# Swapping side chains on a minibinder for a GDSL-type esterase/lipase

The target is a GDSL-type esterase/lipase family protein from Flavobacteriaceae.

Target sequence: MKIYNSLFAFFLLISNLVIAQTNPNEDWANLKKYEAENKTVKPMKNATVLMGDSISEFWKATSPDFFKKYPLLDRGISGQTTSQILLRFDQDVIQLKPSTVVILAGINDIAENTGPITLEEIFANIKKMVEKANENKIKVVLCSVLPANNFYWNPKILPADKVIMLNKMLKATL

Starting binder: MEEIAEGLREFRRRYLRAALDGGDEEIKDQLRRYLDLETDDPDELIERYLSEYKPDPDPNQAYVPI

Folding the sequences together gives this model.
Amino acid sequence: MKIYNSLFAFFLLISNLVIAQTNPNEDWANLKKYEAENKTVKPMKNATVLMGDSISEFWKATSPDFFKKYPLLDRGISGQTTSQILLRFDQDVIQLKPSTVVILAGINDIAENTGPITLEEIFANIKKMVEKANENKIKVVLCSVLPANNFYWNPKILPADKVIMLNKMLKATL
Amino acid sequence: MEEIAEGLREFRRRYLRAALDGGDEEIKDQLRRYLDLETDDPDELIERYLSEYKPDPDPNQAYVPI
């Protein structure tokens, strides 16, 4: 009970409430969000791209001094699944030519934000992102999915077993 | 890069500490089950969870599991 009301957990819950999923026939992965900004990003040879979902945006919001101190480019989009993140990976990561990409994704897949998906499919999407980054000499910081109690927007999904298993798959293979 | 990884670990530490300090038994159980640990010590659970990494990464793949 107390955790559901904590300011930190509350911010994570609110971020996911505003899921910006577009009409499936219109820019499903929201490629438009960063398109213009990417054209104006100044070259930074040691830049790090934060790629992911609402957690990467939330990190920026709760740690602004850290983001001012280091050359970080936030390319997170709230509510996105690994399928959506993979579709924009070339545009929002590869084309920026960062030295490092941080990948924070998977919780919204488990929540079924874009429909049912298997753990094997989630893992395959993440593996493709890692392979794309490695092929372009971009270092990868791959983050485990944070533990989650339940999804207030989709409470029929129980996350625990899937979060644990996905994280074991990520640790064992990558 | 090491500063970025450590900043991320600190963000994740803050998240887990807030959850456990607030008495979230479901998140505690997930940490125990992931780590295969029976401890109630939140510091041990959090630090063990954040220390998960692949000790010898593929030399052709430069990544850091966190």

All structures and binding outcomes here are computed predictions, and none has been measured.

## The helices beside the target's P147 loop

Round 1. What D24Q+L31Y does, basically, is reduce predicted binding. Binder D24, in a loop, hydrogen-bonds to target N149, which Q24 only grazes. In helix 2, Y31 rests on target P147 as the leucine does, but the whole binder shifts. The larger ring may be hard to accommodate, though either swap could be responsible. The starting design remains the running best.

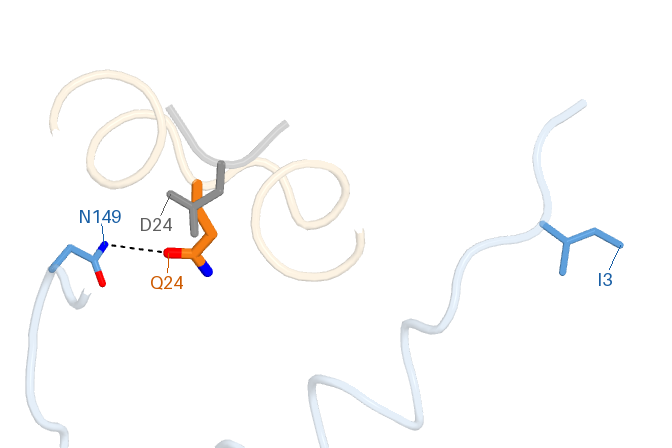
D24Q near target I3 and N149, with the old side chain gray, the new one orange and target residues blue. Here and below, any dashes link polar atoms that lie close in one sampled model; the discussion ignores those that don't recur across predictions.

Round 2. Swap in L16D+A18L and the design ends up a weaker predicted binder. In helix 1, L16 lies against target P147 and A18 brushes target F8. Afterward the binder cannot be placed reliably, so there are no new contacts to read. A charge beside the nonpolar proline ring is one plausible cost. Both swaps are dropped.

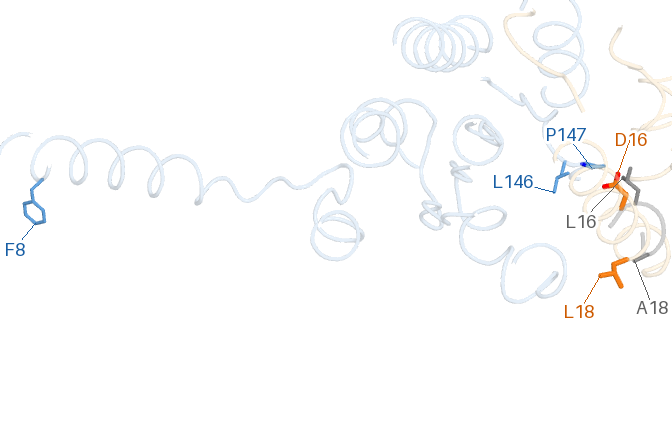
L16D+A18L with target F8, L146 and P147.

Round 3. Note on R12S+A62V: predicted binding goes up. Shortening R12 in helix 1 gives up hydrogen bonding to target S144 and packing on L146. In strand 2, V62 keeps the backbone pairing with target V140, extends it to L142 and leans on V141. Valine's branched side chain favors strands, so better pairing may outweigh the loss, but neither swap is tested alone. Both carry forward.

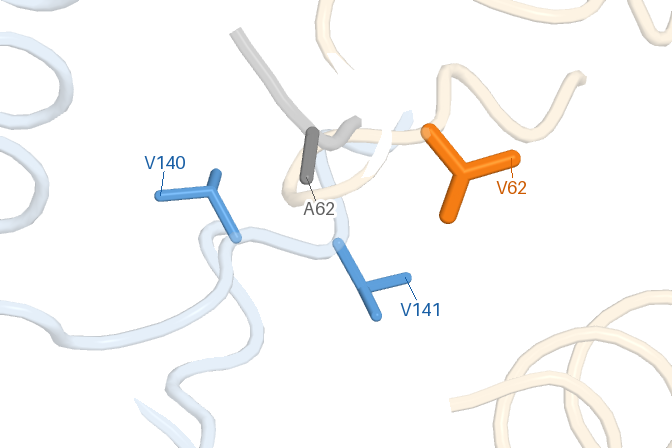
A62V with target V140 and V141, the old binder laid onto the new pose.

## The binder's ends and the target's sheet

Round 4. R33L+I66L on the binder: predicted binding flat vs. the running best. In helix 2, L33 keeps the arginine's packing on target I164 but loses its salt bridge to D161. Terminal L66 sits against target L104, C143 and L146, just as the isoleucine does. The salt bridge looks dispensable here, and the running best is unchanged.

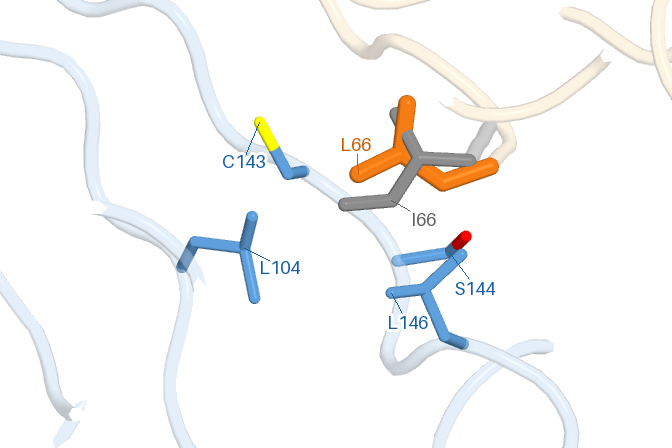
I66L with target L104, C143, S144 and L146.

Round 5. What M1I+P65L does is lower predicted binding. Binder M1 reaches target K139 and V141, while the shorter I1 reaches only V141. Position 65 skims target S144 with either side chain. Elsewhere, binder I66 leaves target C143 and binder Y34 leaves target I164, so the cost may be spread across the interface. Neither swap is kept.

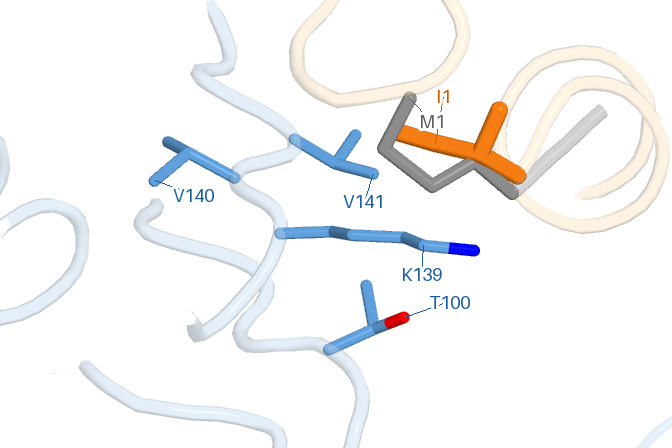
M1I with target T100, K139, V140 and V141.

Round 6. Swap in I4V+E26D and the design is expected to bind much like the running best. In helix 1, position 4 trades target F66 for T48. In helix 2, the shorter acid still touches target N149. Both swaps preserve the side chain's character, which may be why little changes. Neither carries forward.

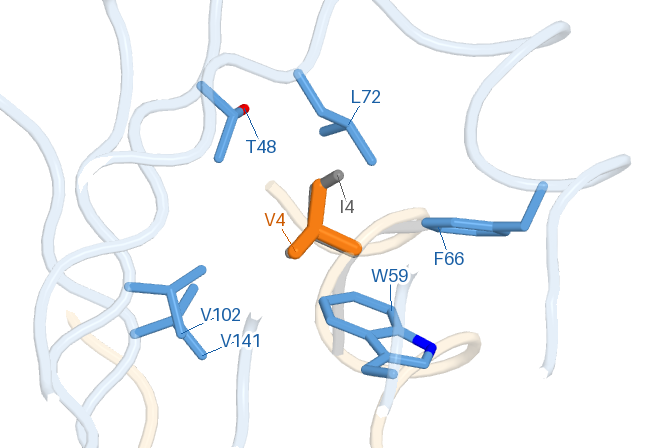
I4V with target T48, W59, F66, L72, V102 and V141.

Round 7. Note on L16S+Y63S: predicted binding goes down sharply. Binder Y63, in strand 2, spreads across target L142, S144, L170, K171 and L174, whereas S63 scarcely reaches L142. Binder S16 also lets go of target P147. Taking a large ring off a mostly nonpolar patch seems the likelier cause, although the swaps are not separated. Both are discarded.

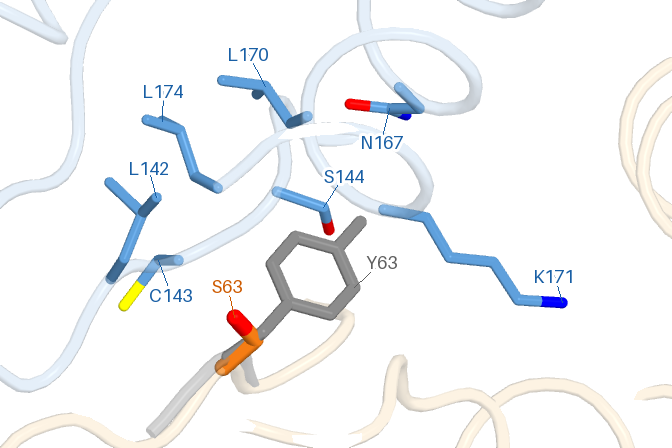
Y63S with target L142, C143, S144, N167, L170, K171 and L174.

## Helix 1 and its neighbors at the interface

Round 8. G7L+V64M on the binder: predicted binding down vs. the running best. L7 settles on target W59 and F66, which the glycine hardly meets. In strand 2, M64 keeps the backbone bonds to target L142 and S144, but its packing moves from V141 to C143, and binder Y63 loses target L142. Giving up a strand-favoring valine may outweigh the added helix contact. The running best stands.

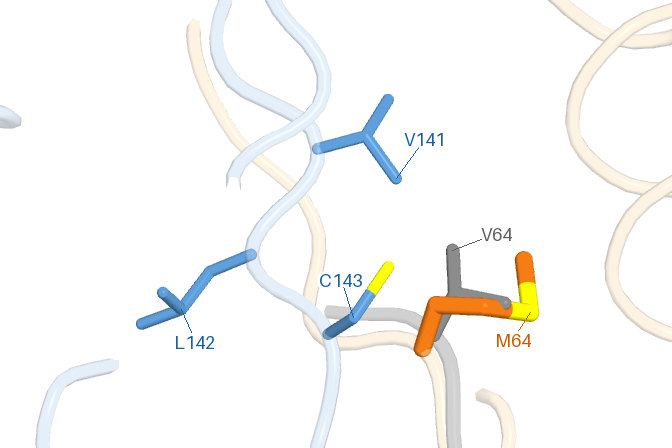
V64M with target V141, L142 and C143.

Round 9. What G7R+Y15R does, basically, is leave predicted binding as it was. Binder R7 gains packing on target F66 but brings a positive charge close to target K69. Further along helix 1, R15 stays on target L146 while losing the tyrosine's contact with target Y4 and its hydrogen bond to the P147 backbone. Gains and losses may cancel, or all may be small. The pair is set aside.

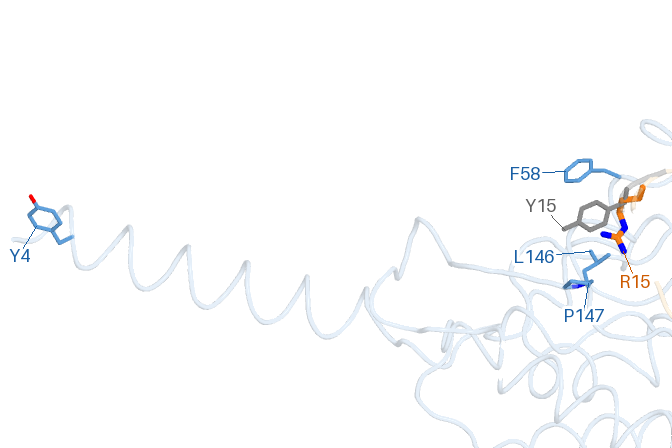
Y15R with target Y4, F58, L146 and P147.

Round 10. Swap in G7V+D24Y and modelled binding ends up about level with the running best. Binder V7 touches target F66, while binder I4 moves off F66 onto target T48. In the loop, Y24 rests against target N149, replacing the aspartate's hydrogen bond there and losing its contact with target Y4. That hydrogen bond therefore seems inessential. Neither swap is kept.

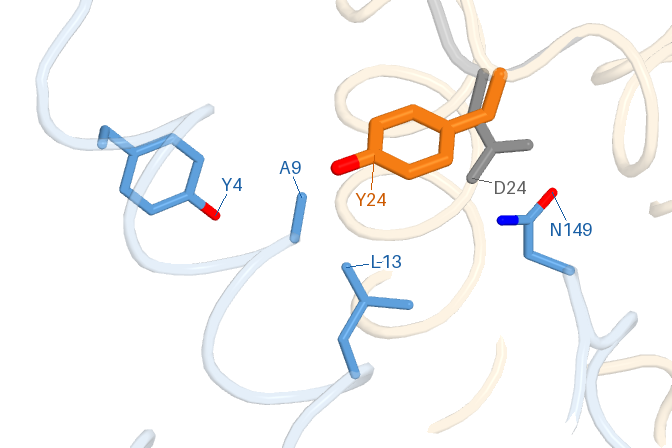
D24Y with target Y4, A9, L13 and N149.

Round 11. Note on R14K+L31N+I66L: predicted binding falls a long way. Beforehand, binder R14 hydrogen-bonds to target T62 and S63, L31 grazes target P147, and I66 sits on target L104, C143 and L146. The variant has no dependable placement, so contacts cannot explain the drop. Since I66L is tolerated in round 4, suspicion falls on the other swaps; a polar N31 might unsettle the binder's own core. All are dropped.

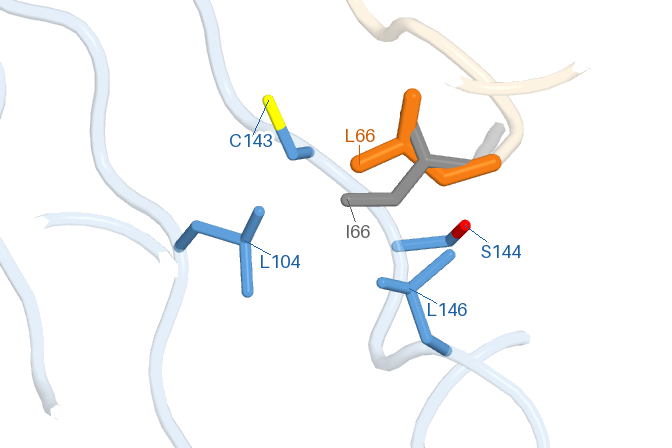
I66L alongside target L104, C143, S144 and L146.

Round 12. L8V+L16I on the binder: computed binding flat vs. the running best. V8 holds on to target W59 and exchanges C143 for V102, so a smaller nonpolar residue still fits. I16 loses the leucine's contact with target P147 at no evident cost, which strengthens the case that Y63S drives the drop in round 7. The running best stays.

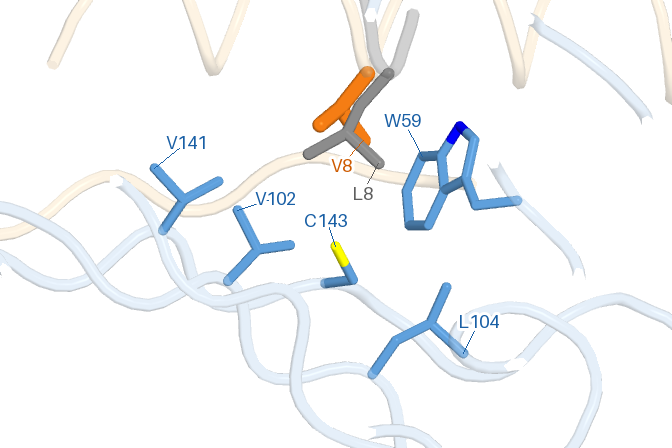
L8V with target W59, V102, L104, V141 and C143.

## The binder's strands near target N134 and L174

Round 13. What R33M+D56I+Q61W does is greatly reduce predicted binding. In strand 2, W61 abandons the glutamine's hydrogen bond to target N134 and covers V140, L142 and L174, while binder Y63 loses both of those leucines. The tryptophan may be crowding the tyrosine out. In strand 1, I56 loses the aspartate's contact with target L174. M33 keeps target I164 but loses the D161 salt bridge, a loss tolerated in round 4. None is kept.

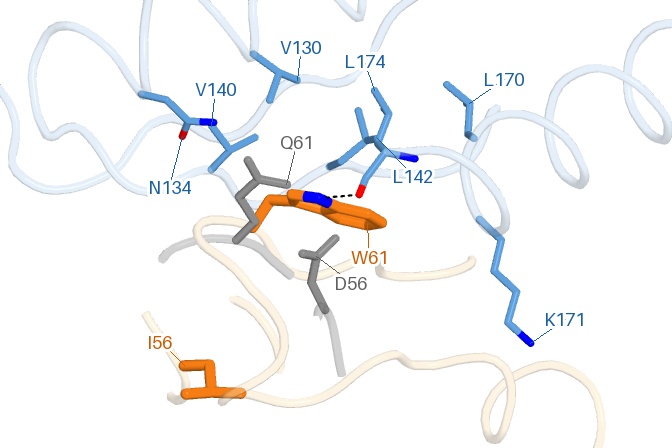
Q61W+D56I with target V130, N134, V140, L142, L170, K171 and L174.

Round 14. Swap in Y15R+D56N+Q61N and the design ends up a stronger predicted binder. N61 keeps the hydrogen bond to target N134 and adds packing on L174, from which binder N56 largely withdraws. R15 again retains only target L146, and binder E26 gains a hydrogen bond to target N149. Y15R is part of a neutral pair in round 9, which hints that the strand swaps matter more, perhaps because a small amide fits well here. All three carry forward.

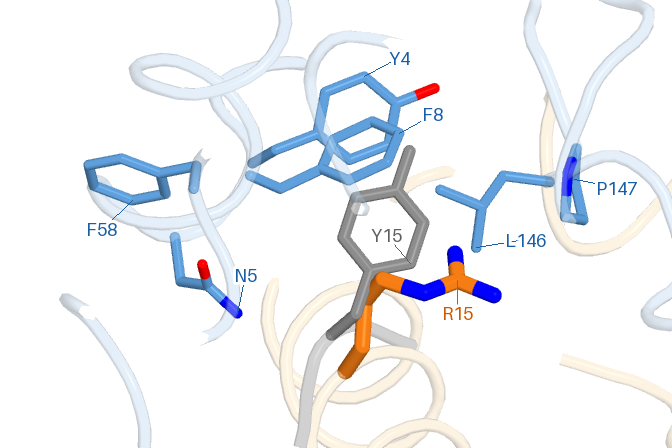
Y15R with target Y4, N5, F8, F58, L146 and P147.

## The target's aromatic patch and its lysines

Round 15. Note on G7W+D36E: predicted binding goes up. Where binder G7 only brushes target F66, W7 lies across S63, F66 and Y70. In a binder loop, D36 has no lasting partner, but E36, one carbon longer, forms a salt bridge with target K168. A broad ring suits an aromatic surface and an acid suits a lysine, so either or both may help. Both join the running best.

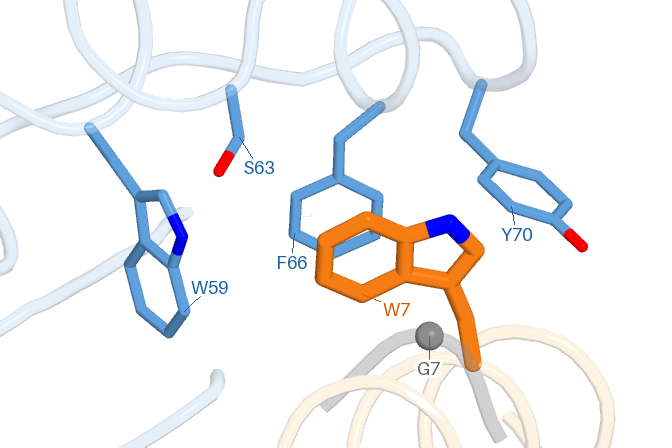
G7W with target W59, S63, F66 and Y70.

Round 16. A5V+R14E+I66L on the binder: predicted binding down vs. the running best. V5 presses on target V141, which the alanine only skims, and position 14 has no stable target contact with either charge. L66 loses the isoleucine's packing on target W59 and S144, while binder I4 and W7 both lose target Y70. Helix 1 may sit less well on the aromatic patch, but no single swap can be blamed. All are dropped.

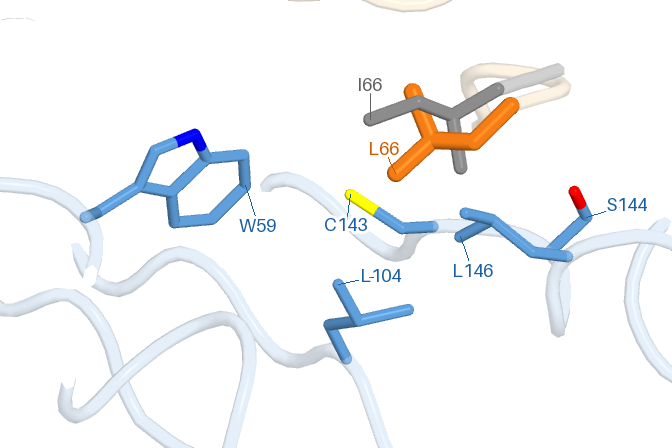
I66L with target W59, L104, C143, S144 and L146.

Round 17. What A5E+P59R does, basically, is boost predicted binding. In place of the alanine's faint touch on target V141, E5 forms a salt bridge with target K139, and binder E2 joins it as M1 lets go. Binder P59 grazes that lysine, whereas R59 makes a backbone hydrogen bond to target N134. Proline restricts the backbone and has no amide hydrogen, so removing it may matter more than adding arginine. Both swaps carry forward.

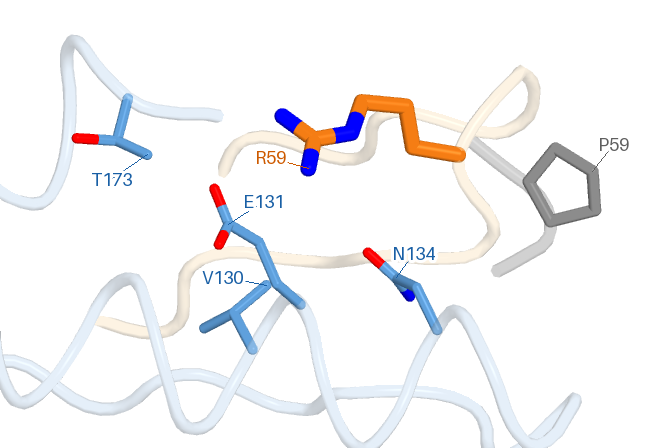
P59R with target V130, E131, N134 and T173, the old binder laid onto the new pose.

Round 18. Swap in E3P+I66L and the design is predicted to bind about as well as the running best. At the start of helix 1, P3 still touches target Y70 but lacks the glutamate's hydrogen bond to it. L66 repeats the isoleucine's contacts with target L104, C143, S144 and L146. Binder E2 loses its salt bridge to target K139 with no clear penalty. Neither swap is kept.

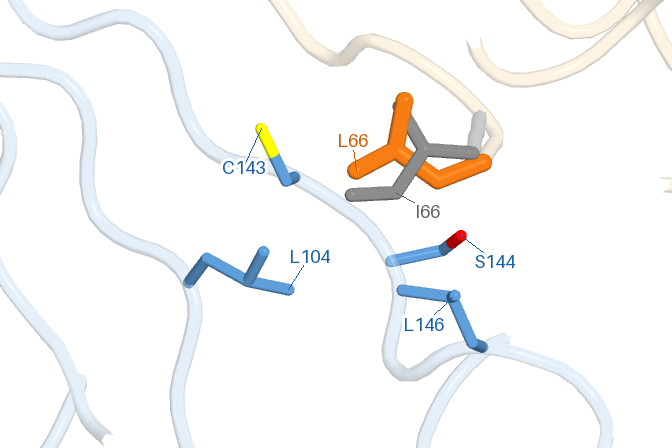
I66L beside target L104, C143, S144 and L146.

## The whole interface

The best design comes from round 17 and carries A5E+G7W+R12S+Y15R+D36E+D56N+P59R+Q61N+A62V. Its predicted binding is far better than the starting design's, and its interface is modelled with confidence.

Final binder: MEEIEEWLREFSRRRLRAALDGGDEEIKDQLRRYLELETDDPDELIERYLSEYKPNPDRNNVYVPI

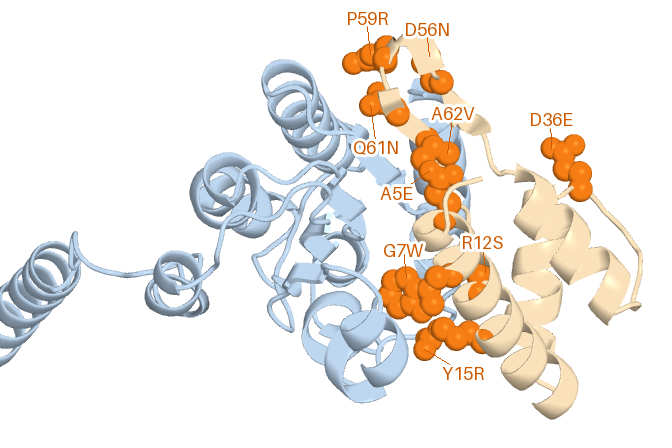
The final complex, with the target pale blue, the binder pale orange and side chains that differ from the start as orange spheres.

The predictions favor a binder strand whose backbone pairs with target V140, L142 and S144. Along it they favor valines at 62 and 64 over target V141, a small amide at 61 for target N134, and an aromatic ring at 63 against target L170, K171 and L174. Position 66 suits a branched nonpolar residue, with no sign that leucine improves on isoleucine.

On helix 1, they favor nonpolar residues at 4 and 8 and a tryptophan at 7, covering the surface around target W59 and F66. Acids at binder 5 and 36 complement target K139 and K168, and a residue other than proline at 59 may help the backbone reach target N134. Because every swap arrives with others, these individual assignments remain inferences.

The predictions disfavor designs that shrink binder Y63, put a bulky ring at 61 or replace V64 with methionine. They also caution against charged or polar replacements for binder L16 and L31, even though these leucines contribute little direct contact with the target.